# Editing a minibinder against ribosomal protein bL21

A phenylalanine stands out on one strand of the target, an aromatic ring in a stretch rich in glycine and alanine. The target is large ribosomal subunit protein bL21 from Nitratidesulfovibrio vulgaris, and the binder has 92 residues. Every structure and outcome here is a computed prediction, and no binding was measured.

Target sequence: MYAIIETGGKQFRVEEGAKIFVEKLVAEAGSEIVIDKVLMLGGGAFSVGAPYVEGAKVTAEVVEHGRGEKLIVFKKWRRNDSRKKQGHRQDFTALKIKAIQA

Starting binder: DEEIRDFANIMKKYGSADKYSEEAKKKFRKEANEFAKKYGLKIKFEENSSIRFDKNGNYTLIFEADEDDEEYFEIARQMRQLFIKAKRLLQQ

That phenylalanine is target F46. In the starting design, the binder's second strand pairs with the target's strand, with binder Y59, L61 and F63 making backbone hydrogen bonds to target A50, V48 and F46. The binder's third helix covers the neighbouring side chains. All edits are to the binder, and each variant is made from, and compared with, the best design so far.

## A65→E and K87→G

Q: Is the variant with A65→E and K87→G predicted to be a stronger binder?

A: No, weaker. Before the edits, loop residue A65 rests against target F46, and K87 in the third helix touches target A50 and hydrogen-bonds to its backbone. The variant cannot be placed reliably on the target. A charge beside the ring or the missing lysine side chain could be responsible. The starting design stays.

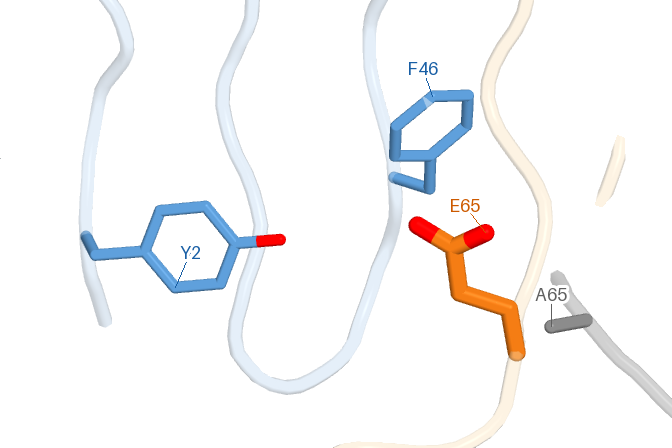
A65→E is shown near target Y2 and F46, with the old side chain gray, the new one orange and the target's residues blue. These views use one predicted model apiece and draw its polar contacts as dashes; a bond that most other predictions lack is treated as absent in the text.

## F73→M and F83→L

Q: How do F73→M and F83→L rate as edits for predicted binding?

A: Beneficial, most likely. Both lie in the third helix. F73 touches target Y2, I4 and M40, whereas methionine lies against Y2 and R13. F83 meets only target A50, while leucine also reaches V48 and G49. Aliphatic side chains may settle here more easily than rigid rings, though neither edit can take the credit alone. Both are carried forward.

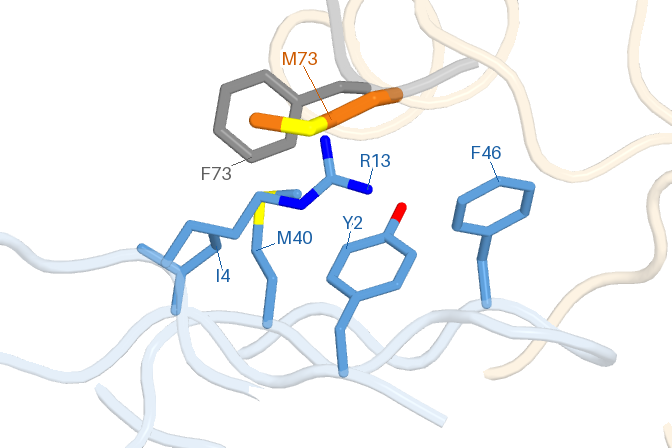
F73→M is shown with target Y2, I4, R13, M40 and F46.

## E67→D and K87→Q

Q: With E67→D and K87→Q, would the modelled complex be more or less stable?

A: Less stable. Loop position 67 has no lasting target contact with either acid. Glutamine at 87 loses lysine's hydrogen bond and only grazes target A50, and binder I62 loses contact with target S47. The shorter, neutral side chain at 87 is the likelier cause. Neither edit is kept.

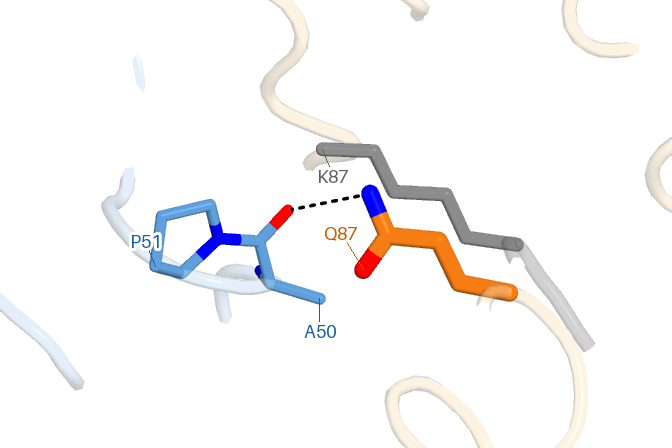
K87→Q is shown beside target A50 and P51.

## A76→N

Q: How does A76→N change predicted binding?

A: It erodes binding severely. The methyl group of A76, in the third helix, sits against target F46, and with asparagine no dependable complex emerges. This edit comes alone, so the loss belongs to it. A larger, polar side chain probably crowds a snug, nonpolar spot. Alanine stays.

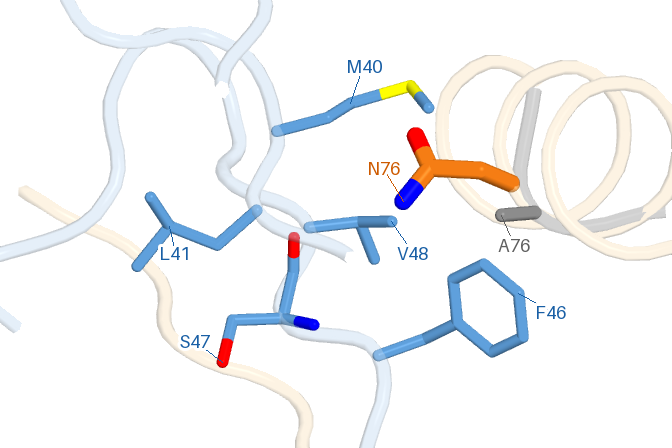
A76→N is laid onto the earlier design's pose, near target M40, L41, F46, S47 and V48.

## E64→D and E70→R

Q: Is predicted binding worse or better with E64→D and E70→R?

A: Neither; it is about unchanged. Loop residue E64 leans on target A45, which the shorter aspartate only brushes. Position 70, in the third helix, makes no consistent target contact before or after its charge is reversed. Both changes seem peripheral, and neither is adopted.

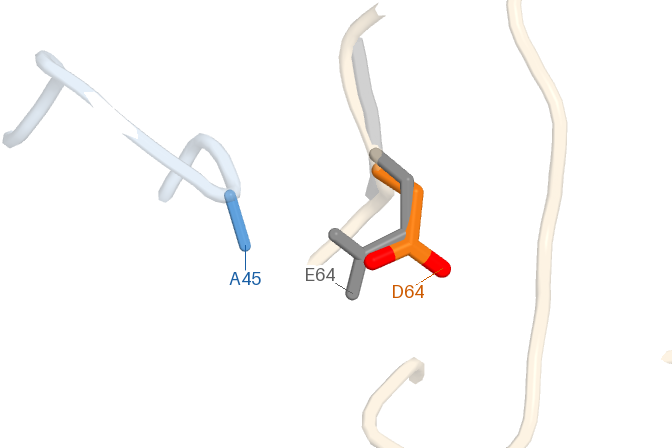
E64→D is shown next to target A45.

## N58→D and K87→E

Q: Is the variant with N58→D and K87→E expected to bind more strongly?

A: No, far more weakly. N58, in the second strand, lightly touches target A50, P51 and Y52, while K87 bonds to the backbone of A50. The variant has no trustworthy placement. Glutamate cannot donate lysine's hydrogen bond, and added negative charge may be unwelcome near backbone carbonyls and target E54. Both edits are dropped.

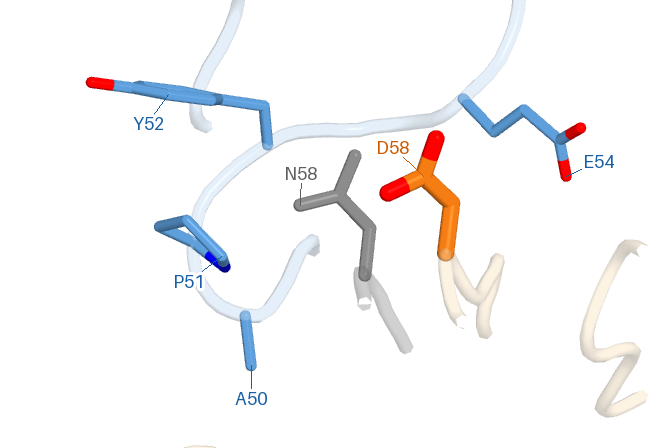
N58→D is laid onto the earlier design's pose, near target A50, P51, Y52 and E54.

## D69→E

Q: How does D69→E rate for predicted binding?

A: Neutral, most likely. D69, in the third helix, has no stable contact with the target. Glutamate, one carbon longer, reaches target Y2, touching it and forming a hydrogen bond. Binder R52 also gains a salt bridge to target E54. The contacts do not explain the lack of improvement, and the edit is not kept.

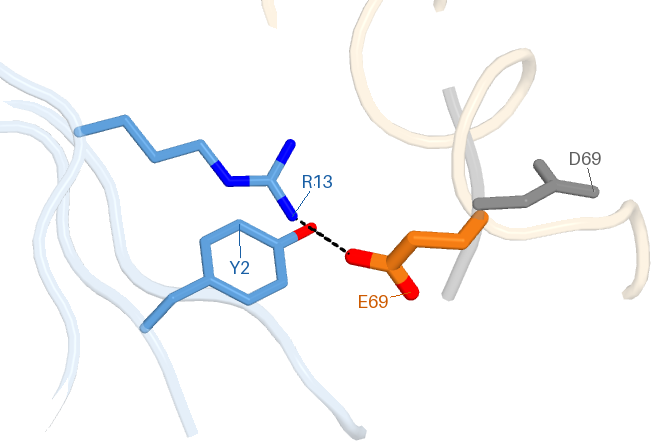
D69→E is shown with target Y2 and R13.

## E64→F and R80→M

Q: If E64→F and R80→M went in, would the predicted complex be more or less stable?

A: Much less stable. E64 touches target A45. R80, in the third helix, lies across target L39, M40 and V48 and hydrogen-bonds to the backbone of G49 and P51. The variant's position on the target is uncertain. Methionine can offer nonpolar contact but cannot replace those bonds, a plausible cause, although the new ring at 64 may contribute. Neither edit stays.

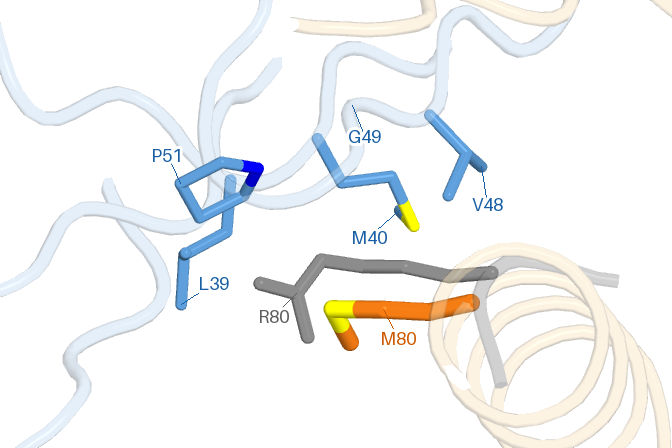
R80→M is shown with target L39, M40, V48, G49 and P51.

## G57→W and A65→Y

Q: Briefly, what do G57→W and A65→Y do to computed binding?

A: They erode it sharply. G57, in the second strand, just skims target A50, and A65 meets target F46. With large aromatic side chains at both positions, no convincing complex appears. Tryptophan may strain a backbone shape that glycine allows, or tyrosine may crowd the target's ring. Both are discarded.

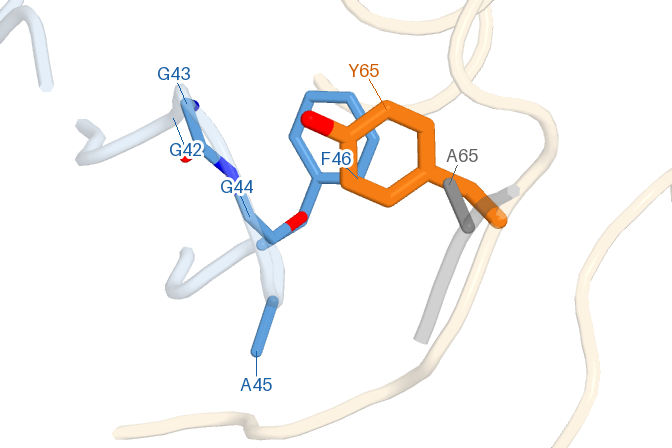
A65→Y is laid onto the earlier design's pose, near target G42, G43, G44, A45 and F46.

## L61→R and I62→V

Q: Is modelled binding worse or better with L61→R and I62→V?

A: Far worse. In the paired strand, L61 makes both backbone and side-chain contact with target V48, and I62 touches target S47. The variant finds no reliable binding position. Valine is a mild change, so suspicion falls on arginine, which puts a charge where leucine meets a nonpolar surface. Neither is retained.

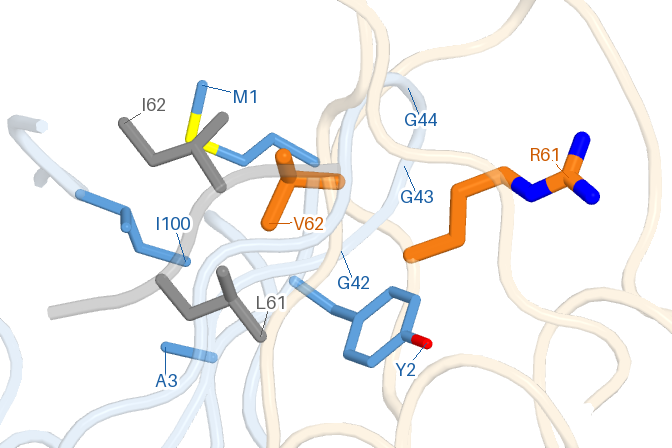
L61→R and I62→V are laid onto the earlier design's pose, with target M1, Y2, A3, G42, G43, G44 and I100 drawn.

## Y72→A

Q: Is the Y72→A variant predicted to be a stronger binder?

A: Yes, stronger. Y72, in the third helix, lies against target F46, and the much smaller alanine keeps that contact. Removing the bulk may let the helix settle more comfortably over the ring. The salt bridge from binder R52 to target E54 appears too, but it accompanied D69→E without a gain. Y72→A joins the best design so far.

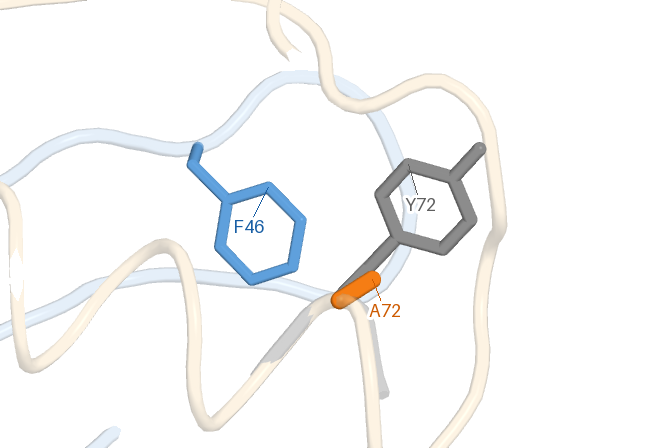
Y72→A is shown beside target F46.

## I62→T and D69→E

Q: How do I62→T and D69→E rate for expected binding?

A: Beneficial, most likely. Threonine keeps isoleucine's strand-friendly branching and replaces simple contact with a hydrogen bond to target S47. Where D69 has no steady partner, glutamate touches target Y2 and hydrogen-bonds to it and to the backbone of G43. D69→E alone was neutral before Y72→A, so the gain could come from threonine, from glutamate in its new surroundings, or from both. Both are carried forward.

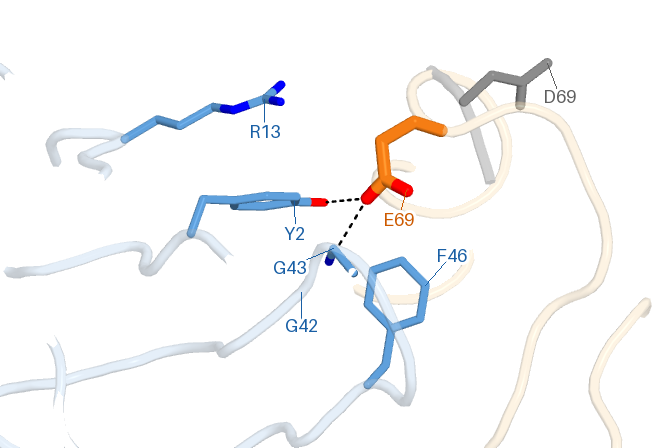
D69→E is shown with target Y2, R13, G42, G43 and F46.

## L61→F and A76→G

Q: With L61→F and A76→G, would the computed complex be more or less stable?

A: Far less stable. Phenylalanine at 61 preserves leucine's contacts with target V48. Glycine at 76 gives up target F46 and only grazes M40 and V48, while binder R77 and R80 lose contact with target M40. Glycine probably leaves a gap and loosens the helix, though the larger ring at 61 could also matter. Both edits are dropped.

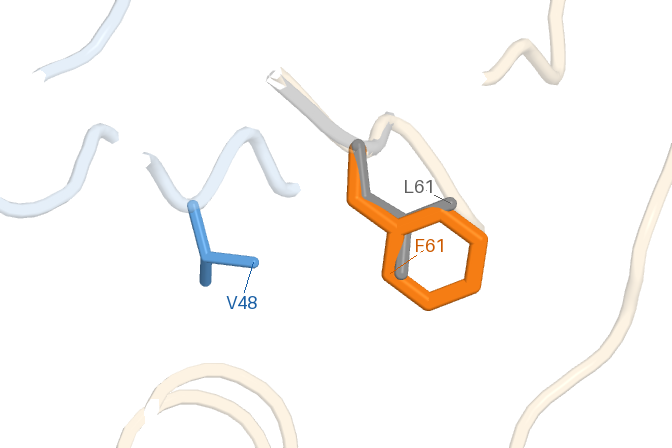
L61→F is shown against target V48.

## E69→D and L83→F

Q: In short, how do E69→D and L83→F change predicted binding?

A: They erode it greatly. Both restore starting residues. Aspartate loses glutamate's bonds to target Y2 and G43, and binder R52 loses its salt bridge to target E54. Phenylalanine at 83 touches the same target residues as leucine: V48, G49 and A50. The lost contacts point toward position 69, but a poorer fit of the ring remains possible. Neither reversal is kept.

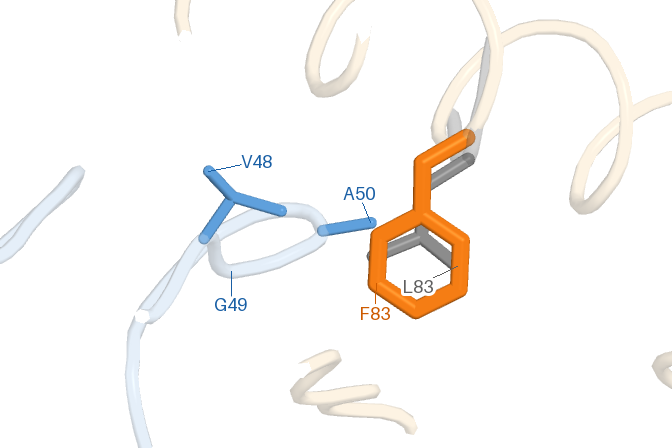
L83→F is shown with target V48, G49 and A50.

## R52→A and E69→Q

Q: Is expected binding worse or better with R52→A and E69→Q?

A: Worse. Alanine at 52, in the first strand, removes the salt bridge to target E54. Glutamine at 69 has glutamate's length but no charge, and it trades the hydrogen bonds to target Y2 and G43 for faint contact with Y2, G43, G44 and F46. Either loss could account for the decline. R52 and E69 stay.

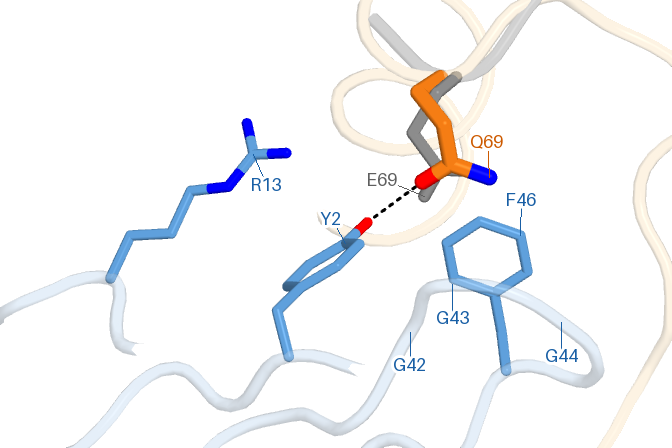
E69→Q is shown with target Y2, R13, G42, G43, G44 and F46.

## A65→V and L83→M

Q: Is the variant with A65→V and L83→M modelled as a stronger binder?

A: Yes, stronger. Valine, like alanine, rests on target F46, and it adds modest nonpolar bulk without glutamate's charge or tyrosine's size. Methionine at 83 keeps target V48 and A50 but lets go of G49, and binder R77 and R80 lose target M40. A closer fit may be at work, but the contacts do not explain the gain. Both edits are carried forward.

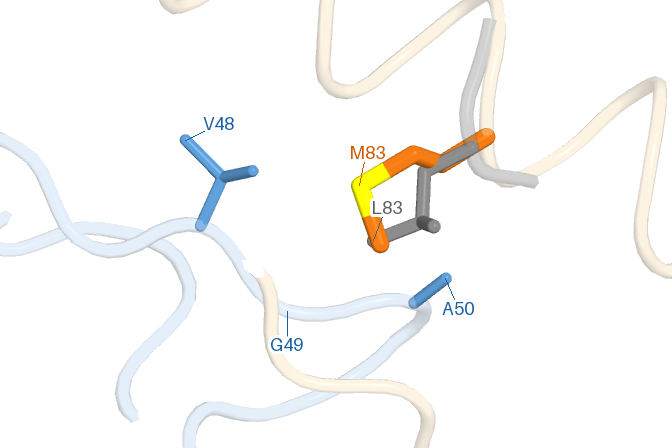
L83→M is shown with target V48, G49 and A50.

## E3→V and R77→M

Q: How do E3→V and R77→M rate for computed binding?

A: Neutral, most likely. Position 3, in the first helix, has no regular target contact either way. In the third helix, R77 only brushes target M40, while methionine settles against I4 and M40. Binder M73 gains target M40 too, but binder L61 loses its side-chain contact with target V48. These shifts may cancel, and neither edit is adopted.

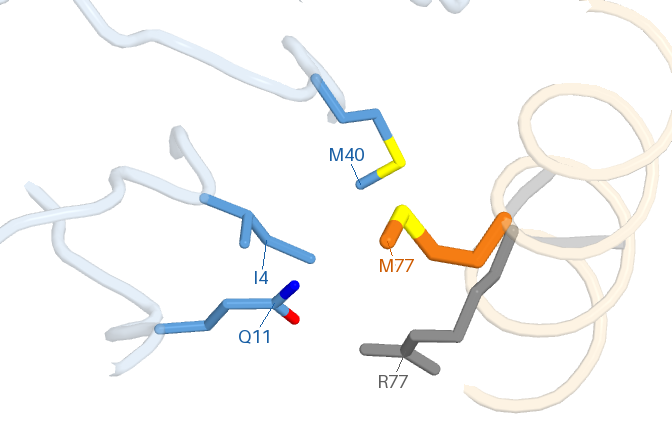
R77→M is shown with target I4, Q11 and M40.

## The best design and what the target favors

The best design overall carries I62→T, A65→V, D69→E, Y72→A, F73→M and F83→M, the last by way of leucine. It is predicted to bind far better than the starting design, and its interface is modelled with confidence.

Final binder: DEEIRDFANIMKKYGSADKYSEEAKKKFRKEANEFAKKYGLKIKFEENSSIRFDKNGNYTLTFEVDEDEEEAMEIARQMRQLMIKAKRLLQQ

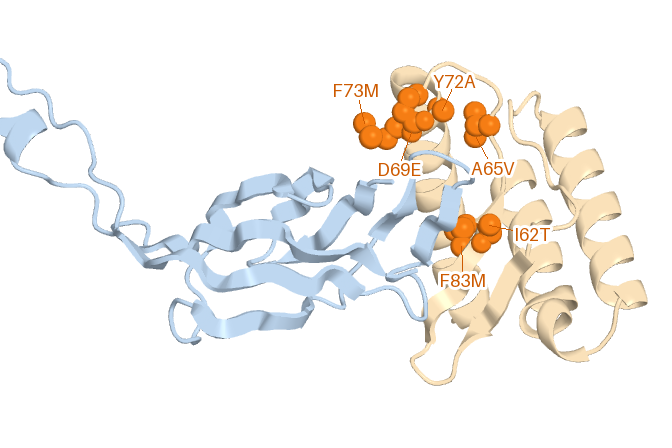
The whole final complex is shown with the target pale blue, the binder pale orange and the side chains that differ from the start as orange spheres.

The predictions favor a binder that pairs its strand with the target's through Y59, L61 and F63, and covers the adjacent surface with compact or flexible nonpolar side chains. Around target F46, they favor binder F63 with alanine at 72 and 76 and valine at 65. Methionine suits binder position 73, against target Y2 and R13, and position 83, against target V48 and A50.

The favored polar side chains have the reach and chemistry for particular partners. Binder R80 and K87 bond to the target backbone from G49 to P51, E69 to target Y2 and G43, and T62 to target S47, while R52 pairs with target E54. Most of these preferences rest on paired edits, so individual contributions are uncertain.

The clearest things to avoid, by prediction, are asparagine at 76 and tyrosine at 72, each isolated by a single edit. Variants also fare worse when they replace R80 or K87, put glycine at 76, put a charge or a ring at 61 or 65, or shorten or neutralize E69 once it is in place. Extra contacts alone do not guarantee better predicted binding.